# Nanobody mutations against D-alanine--poly(phosphoribitol) ligase subunit 2

The target is D-alanine--poly(phosphoribitol) ligase subunit 2 from Cyanophyceae.

Target sequence: MTAEEIKPKIYSVVLSILPNTTEDQIADDSDIFALGLDSVNAMNLIFQLQDEFGVQFDMGEINLDNFRTVANIEELLKSKQSA

Starting nanobody, numbered sequentially: QVQLVESGGGLVQAGGSLRLSCTASGYTGPFYAMAWYRQAPGKERELVAAIYGNGRIDYADSVKGRFTISRDNTKNTVSLQMDSLKPEDTAVYYCNAGLLDDETFRLEQFWGQGTQVTVSS

The predicted pose of the binder on its target:
């Protein structure tokens, strides 16, 4: 998957998890948890990102610093795919 | 407080079978993964099998086709069925769980005390 395809796929996954959010309501720095992501749906987000990008996150990588925003998730995924 | 308790280890002849069990107590939240690791003397701890909260299962190549991981959600128990055991499977087997903390959103890891599996030739 090219770098240009990473961010749109992140948005697709996030919007599928946040049923009351439209794509014009979310930006790269929007706090996904403030938009209504709970712990159960956050777990689903993690698993869907792993499926979409063919990666597995180490347990130490699963935290708010890495998953709070689309920008955070993009940086994490770039690091996993170039490894 | 979350505790992981392993059982089912022991001594078995090569070609035999054992079933390991791990029960989590004090656990109330969603989980990311529960897994079995093993460590033989003088070697690093290695992943044997993992089962994830979405049902995905991973196995180490060395145990594929011989070991089966399963989960009983009603008893919060993860099991490892070990068939066609070989002397090289001899190790201390550890249960591991990654649990999401609802308040901090941090994944916390828990480890059992380990159960010895010894496979004689």
């Amino acid at each position: 998957m090219t770098a240009e395809e990473i961010k749109p796929k992140i948005y697709s996954v996030v919007l599928s998890i946040l049923p009351n959010t439209t794509e014009d309501q979310i930006a790269d720095d929007s706090d996904i948890f403030a938009l209504g992501l709970d712990s159960v749906n956050a777990m689903n987000l993690i698993f869907q990102l792993q499926d979409e990008f063919g990666v597995q996150f180490d347990m130490g990588e699963i935290n708010l610093d890495n998953f709070r925003t689309v920008a955070n998730i993009e940086e994490l995924l770039k690091s996993k795919q170039s490894a | 407080q979350v505790q992981l308790v392993e059982s089912g280890g022991g001594l078995v002849q090569a070609g035999g079978s054992l079933r390991l069990s791990c029960t989590a107590s004090g656990y109330t939240g969603p989980f990311y993964a529960m897994a079995w690791y093993r460590q033989a003397p003088g070697k690093e701890r290695e992943l044997v099998a993992a089962i994830y909260g979405n049902g995905r299962i991973d196995y180490a190549d060395s145990v594929k086709g011989r070991f089966t991981i399963s989960r009983d959600n009603t008893k919060n128990t993860v099991s490892l069925q070990m068939d066609s055991l070989k002397p090289e499977d001899t190790a201390v087997y550890y249960c591991n769980a990654g649990l999401l903390d609802d308040e901090t959103f941090r994944l916390e890891q828990f480890w059992g005390q380990g159960t010895q599996v010894t496979v004689s030739s």

All structures and binding changes here are computed predictions, not measurements.

## CDR2 and the target's Phe47

Q: Is binding predicted to survive Y52R with R56S intact?

A: Yes, intact. Arg52 keeps Tyr52's packing against the target's Phe47 and adds a hydrogen bond to its Gln56, while Ser56 loses the binder's faint contact with that glutamine. With no net gain, the starting sequence remains the working design.

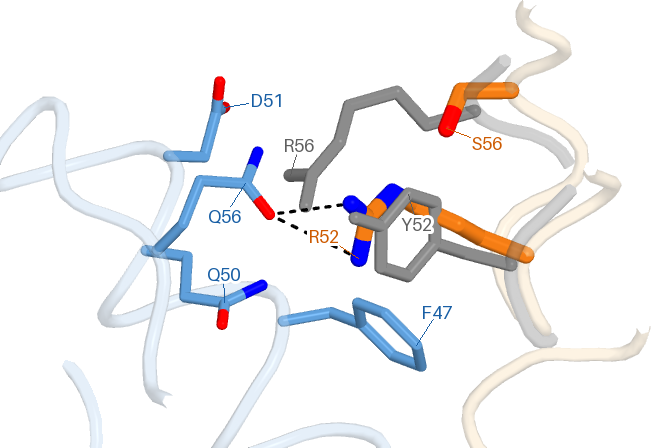
Y52R and R56S near the target's Phe47 and Gln56, with old side chains gray, new ones orange and target residues blue. Dashes in these pictures mark polar contacts in a single prediction; the discussion ignores those that don't recur across predictions.

## CDR3 and the neighboring loops

Q: Would F105I with L107N help or hurt the modelled interaction?

A: Hurt, and the candidate cannot be placed reliably. In the working design, Phe105 lies against target residues including Phe33, Ala42 and Leu64, and Leu107 covers Met59 and Ile62. A smaller side chain and a polar one probably suit this greasy surface poorly, though either could be responsible.

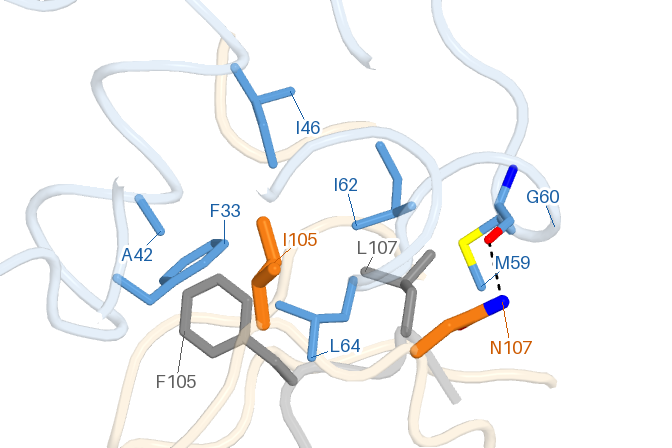
F105I and L107N with the target's Phe33, Met59, Ile62 and Leu64.

Q: What is the predicted binding consequence of P30L with D102R?

A: Essentially none. Pro30 only grazes the target, whereas Leu30 packs against its Ser39, Val40 and Met43. Arg102 replaces Asp102's hydrogen bond to Ser39 with one involving backbone. The extra packing brings no net benefit, and neither mutation is kept.

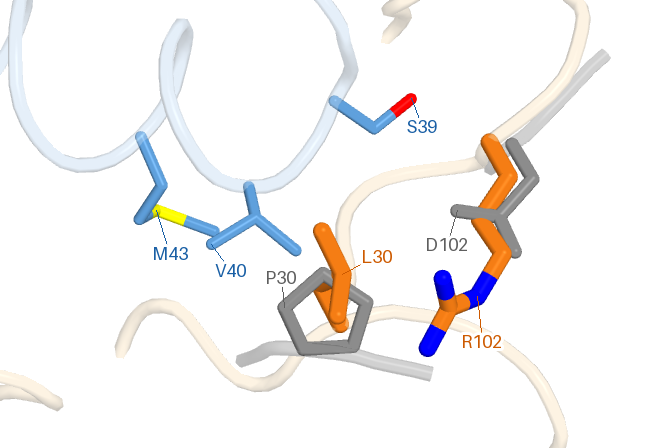
P30L and D102R beside the target's Ser39, Val40 and Met43.

Q: Could you tell me whether R106N loses or gains predicted affinity?

A: Neither, so Arg106 stays. Arginine brushes the target's Ile62, and asparagine brushes Asn63 and Leu64 as well. Such glancing contact suggests that the positive charge contributes little.

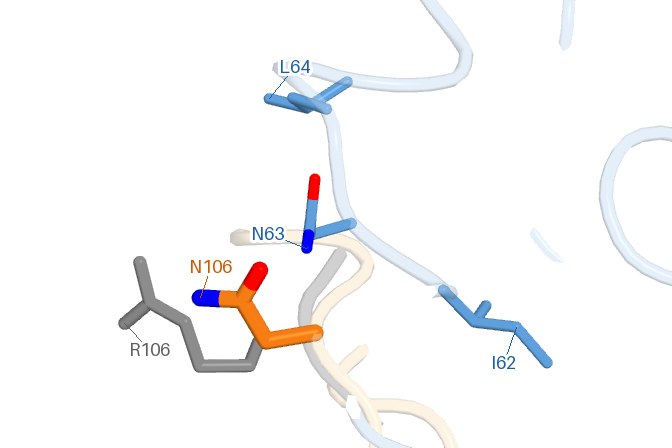
R106N near the target's Ile62, Asn63 and Leu64.

Q: Does modelled binding survive Y52F with N54F intact?

A: No, it weakens, and no dependable pose emerges. The binder's Tyr52 and Asn54 both rest on the target's Phe47 in the working design. Losing their polar groups or crowding in another ring may be unfavorable, but the cause is unresolved.

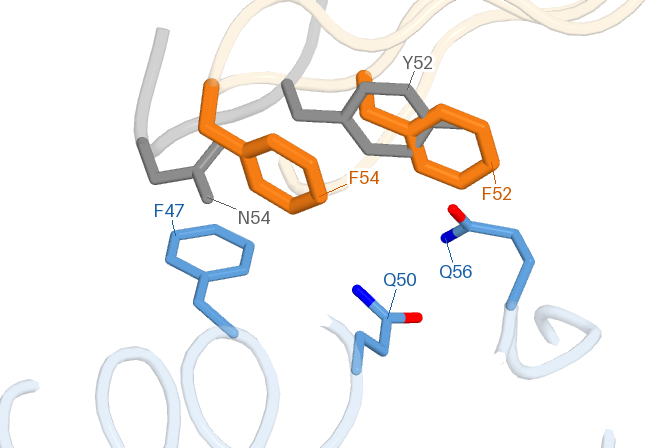
Y52F and N54F around the target's Phe47, Gln50 and Gln56.

## The base of CDR3 and the target's Met59

Q: Would G98I help or hurt the predicted interaction?

A: Help, and this candidate becomes the working design. Gly98 hardly reaches the target's Met59, while isoleucine packs against it, plausibly a good match of nonpolar side chains. The binder's Phe105 also gains the target's Ile46 and Ile62, although Tyr32 lets go of Met59 and Ile62, and Asp102 loses its hydrogen bond to Ser39.

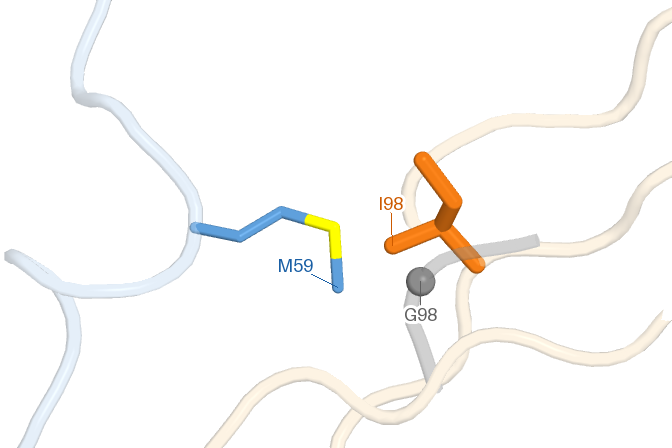
G98I beside the target's Met59.

Q: How would you summarize the predicted effect of L99R with Q109E?

A: Enhanced binding, and both mutations carry forward. The contacts do not explain it. Binder position 99 makes no steady contact before or after, and Glu109 meets the target's Met59 as Gln109 does. Tyr32 even loses its hydrogen bond to the target's Gln50, and Ile98 its packing on Met59.

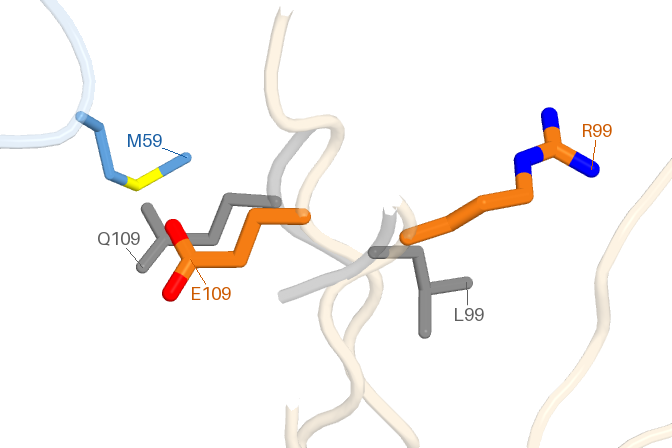
L99R and Q109E with the target's Met59.

## The target's Met43–Phe47 helix and its surroundings

Q: Does P30S with G53Q lose or gain predicted affinity?

A: Neither, and both are set aside. Gln53 packs against the target's Met43 and Phe47, where glycine only skims Phe47, but Ser30 loosens proline's contact with Met43. The effects may cancel, or both may be small.

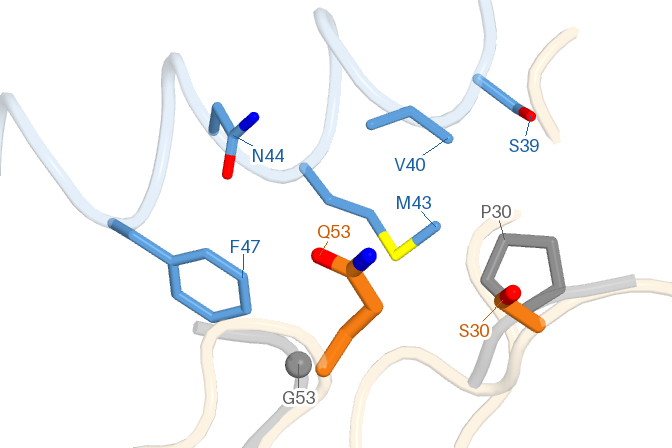
P30S and G53Q along the target's Val40, Met43 and Phe47.

Q: Is binding expected to survive G53F with T104D intact?

A: Yes, and it improves, making this the working design. Phe53 lays a ring against the target's Met43 and Phe47, and Tyr32 regains the target's Ile62. Binder position 104 stays marginal near the target's Leu64. Aromatic packing on methionine and phenylalanine is an attractive explanation, but the pair shares the credit.

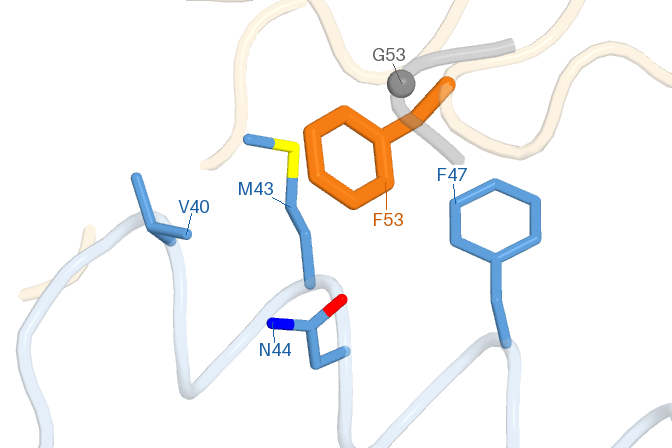
G53F against the target's Met43 and Phe47.

Q: Would F53S with F105L help or hurt modelled binding?

A: Hurt, badly. Ser53 scarcely reaches the target's Met43 and Phe47. Leu105 retains the target's Phe33, Asn63, Leu64 and Phe67, but loses Ala42, Ile46, Ile62 and a backbone hydrogen bond with Asn63. Shrinking both rings probably leaves too much nonpolar surface uncovered, and the candidate is dropped.

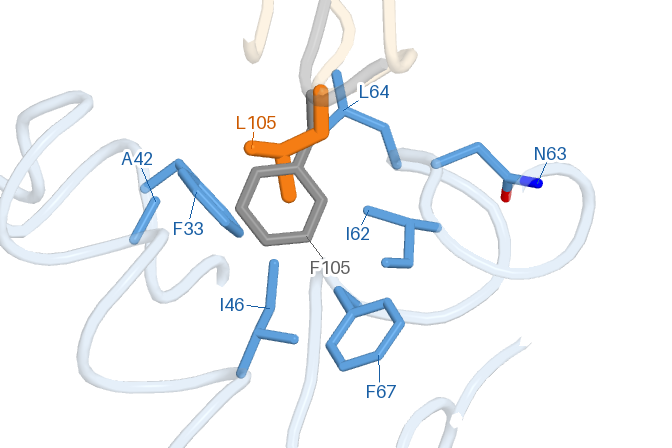
F105L among the target's Phe33, Ala42, Ile46, Ile62, Leu64 and Phe67.

Q: What does P30R mean for predicted binding?

A: It is about unaltered, so Pro30 stays. Arginine makes only passing contact with the target's Met43, where proline packs. Together with the leucine and serine candidates, this suggests a tolerant position.

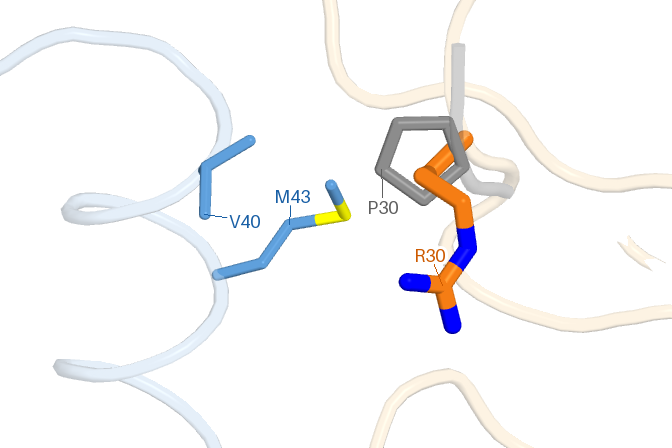
P30R near the target's Val40 and Met43.

Q: Could you say whether N54W with E109V loses or gains predicted affinity?

A: It loses a great deal and is discarded. Trp54 takes over Asn54's contact with the target's Phe47, but the binder's Tyr32 and Tyr52 both lose theirs, and Tyr32 also leaves Ile62. The bulky ring may displace its neighbors. Binder position 109 is now marginal at the target's Met59 with either side chain, yet losing its charge could matter too.

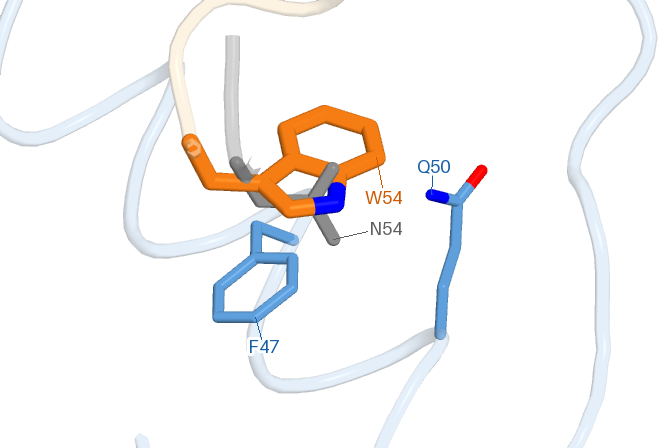
N54W beside the target's Phe47 and Gln50.

Q: Does predicted binding survive F53L intact?

A: No, it weakens, so Phe53 stays. Leucine still meets the target's Met43 and Phe47, while Tyr32 loses the target's Ile62 and Glu109 settles onto Met59. This lone mutation suggests that greasiness is not enough, and that the broad, flat ring fits better.

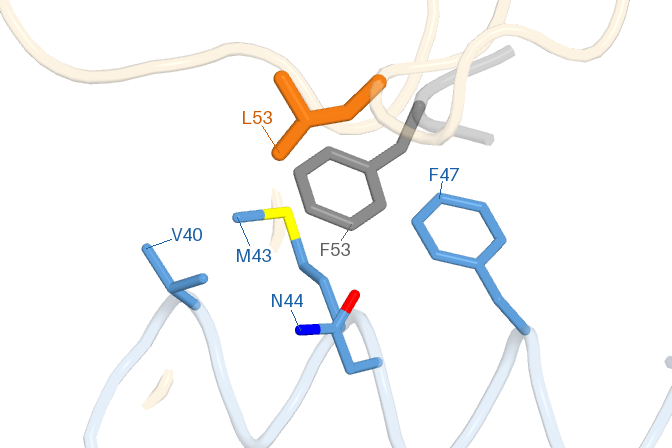
F53L against the target's Met43 and Phe47.

Q: Would Y32V with L107M help or hurt the computed interaction?

A: Hurt severely, and neither is kept. Val32 holds the target's Met43 and Ile62 but misses Ile46 and Phe47, which tyrosine covers. Met107 retains Ile62 and trades Met59 for Asn63. The pose shifts, pulling the binder's Leu100 off Met43 and Ile46, and new contacts from its Arg56 and Ile98 evidently do not compensate.

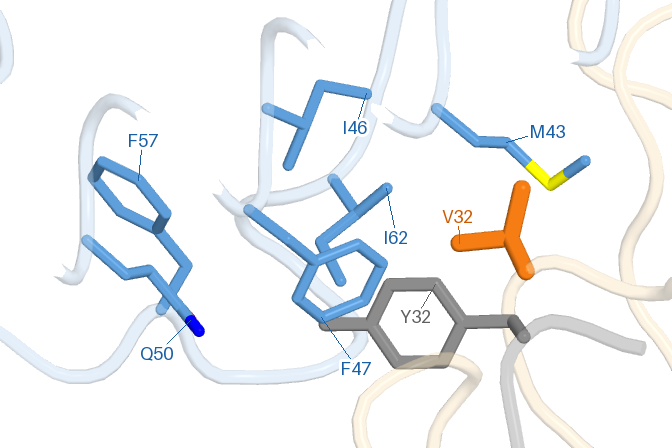
Y32V facing the target's Met43, Ile46, Phe47 and Ile62.

Q: How does F53Y with R106G affect predicted binding?

A: It is sharply reduced, so the working design stands. Tyr53 packs on the target's Met43 and Phe47 as phenylalanine does, and binder position 106 still only brushes Ile62, so the contacts offer little explanation. The hydroxyl may be poorly accommodated, or glycine may loosen the loop beside Phe105.

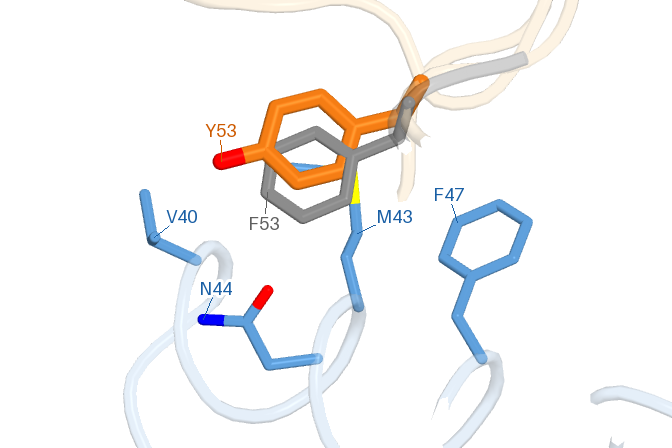
F53Y near the target's Met43, Asn44 and Phe47.

## CDR1 and CDR3 across the helix

Q: Is Y32P with D102T expected to lose or gain affinity?

A: It loses heavily, has no trustworthy pose and is dropped. Tyr32 spans the target's Met43, Ile46, Phe47 and Ile62, while Asp102 now packs on Ser39 and hydrogen bonds to its backbone. Proline lacks tyrosine's reach and constrains the loop, a likely problem, though threonine may contribute.

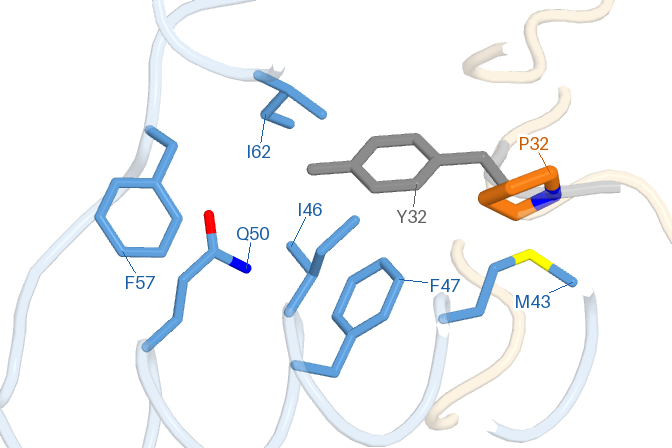
Y32P laid onto the working design's pose, with the target's Met43, Ile46, Phe47 and Ile62.

Q: Does modelled binding survive Y32H with I98V intact?

A: No, it weakens greatly, leaving the pose uncertain, and both are rejected. Histidine is smaller and more polar than Tyr32 and may suit its nonpolar patch poorly. Ile98 by now only grazes the target's Met59, but shortening it could also matter.

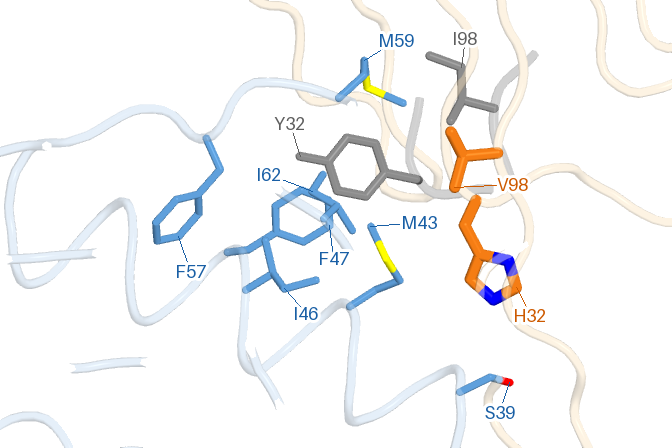
Y32H and I98V with the target's Met43, Ile46, Phe47, Met59 and Ile62.

Q: Would D102N help or hurt the predicted interaction?

A: Neither, really, so Asp102 stays. Asparagine still packs on the target's Ser39, and the hydrogen bond moves from that residue's backbone to Leu37's. A negative charge appears unnecessary here.

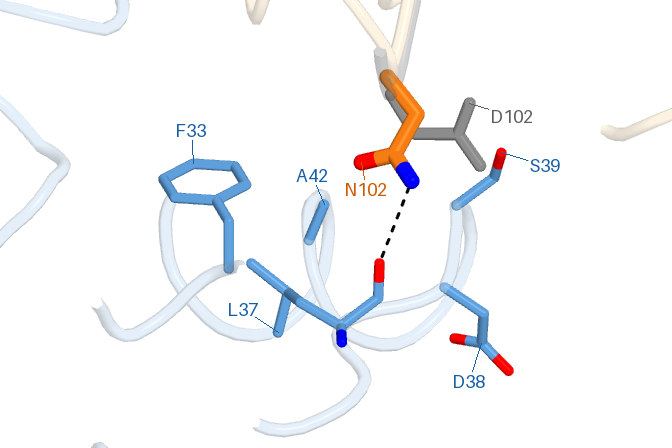
D102N beside the target's Leu37, Asp38 and Ser39.

## The whole interface

The best design carries G53F, G98I, L99R, T104D and Q109E. It is predicted to bind far better than the start, with moderate confidence in the interface.

Final sequence: QVQLVESGGGLVQAGGSLRLSCTASGYTGPFYAMAWYRQAPGKERELVAAIYFNGRIDYADSVKGRFTISRDNTKNTVSLQMDSLKPEDTAVYYCNAIRLDDEDFRLEEFWGQGTQVTVSS

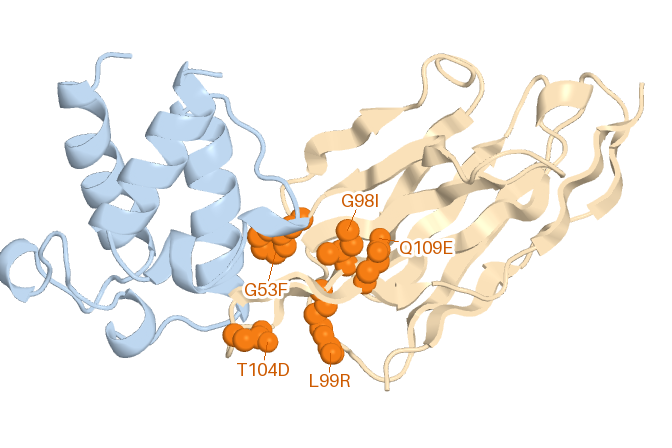
The final complex, with the target pale blue, the binder pale orange and side chains that differ from the start as orange spheres.

The predictions favor broad nonpolar coverage by the binder's aromatic rings. Tyr32 spans the target's Met43, Ile46, Phe47 and Ile62, Phe53 covers Met43 and Phe47, and Phe105 reaches a patch including Phe33, Ile46, Leu64 and Phe67. Aliphatic side chains complete the cover, with the binder's Leu100 on the target's Ala42, Met43 and Ile46, and Leu107 on Met59 and Ile62. Isoleucine is preferred to glycine at binder position 98, while Arg99 with Glu109 is favored for unclear reasons.

At the rim, binder position 30 tolerates variety, and 102 accepts aspartate or asparagine near the target's Ser39. The predictions argue against smaller side chains at 32, 53 and 105, large rings at 54, and tyrosine at 53 combined with glycine at 106. Of these warnings, only that against leucine at 53 rests on a mutation tested alone.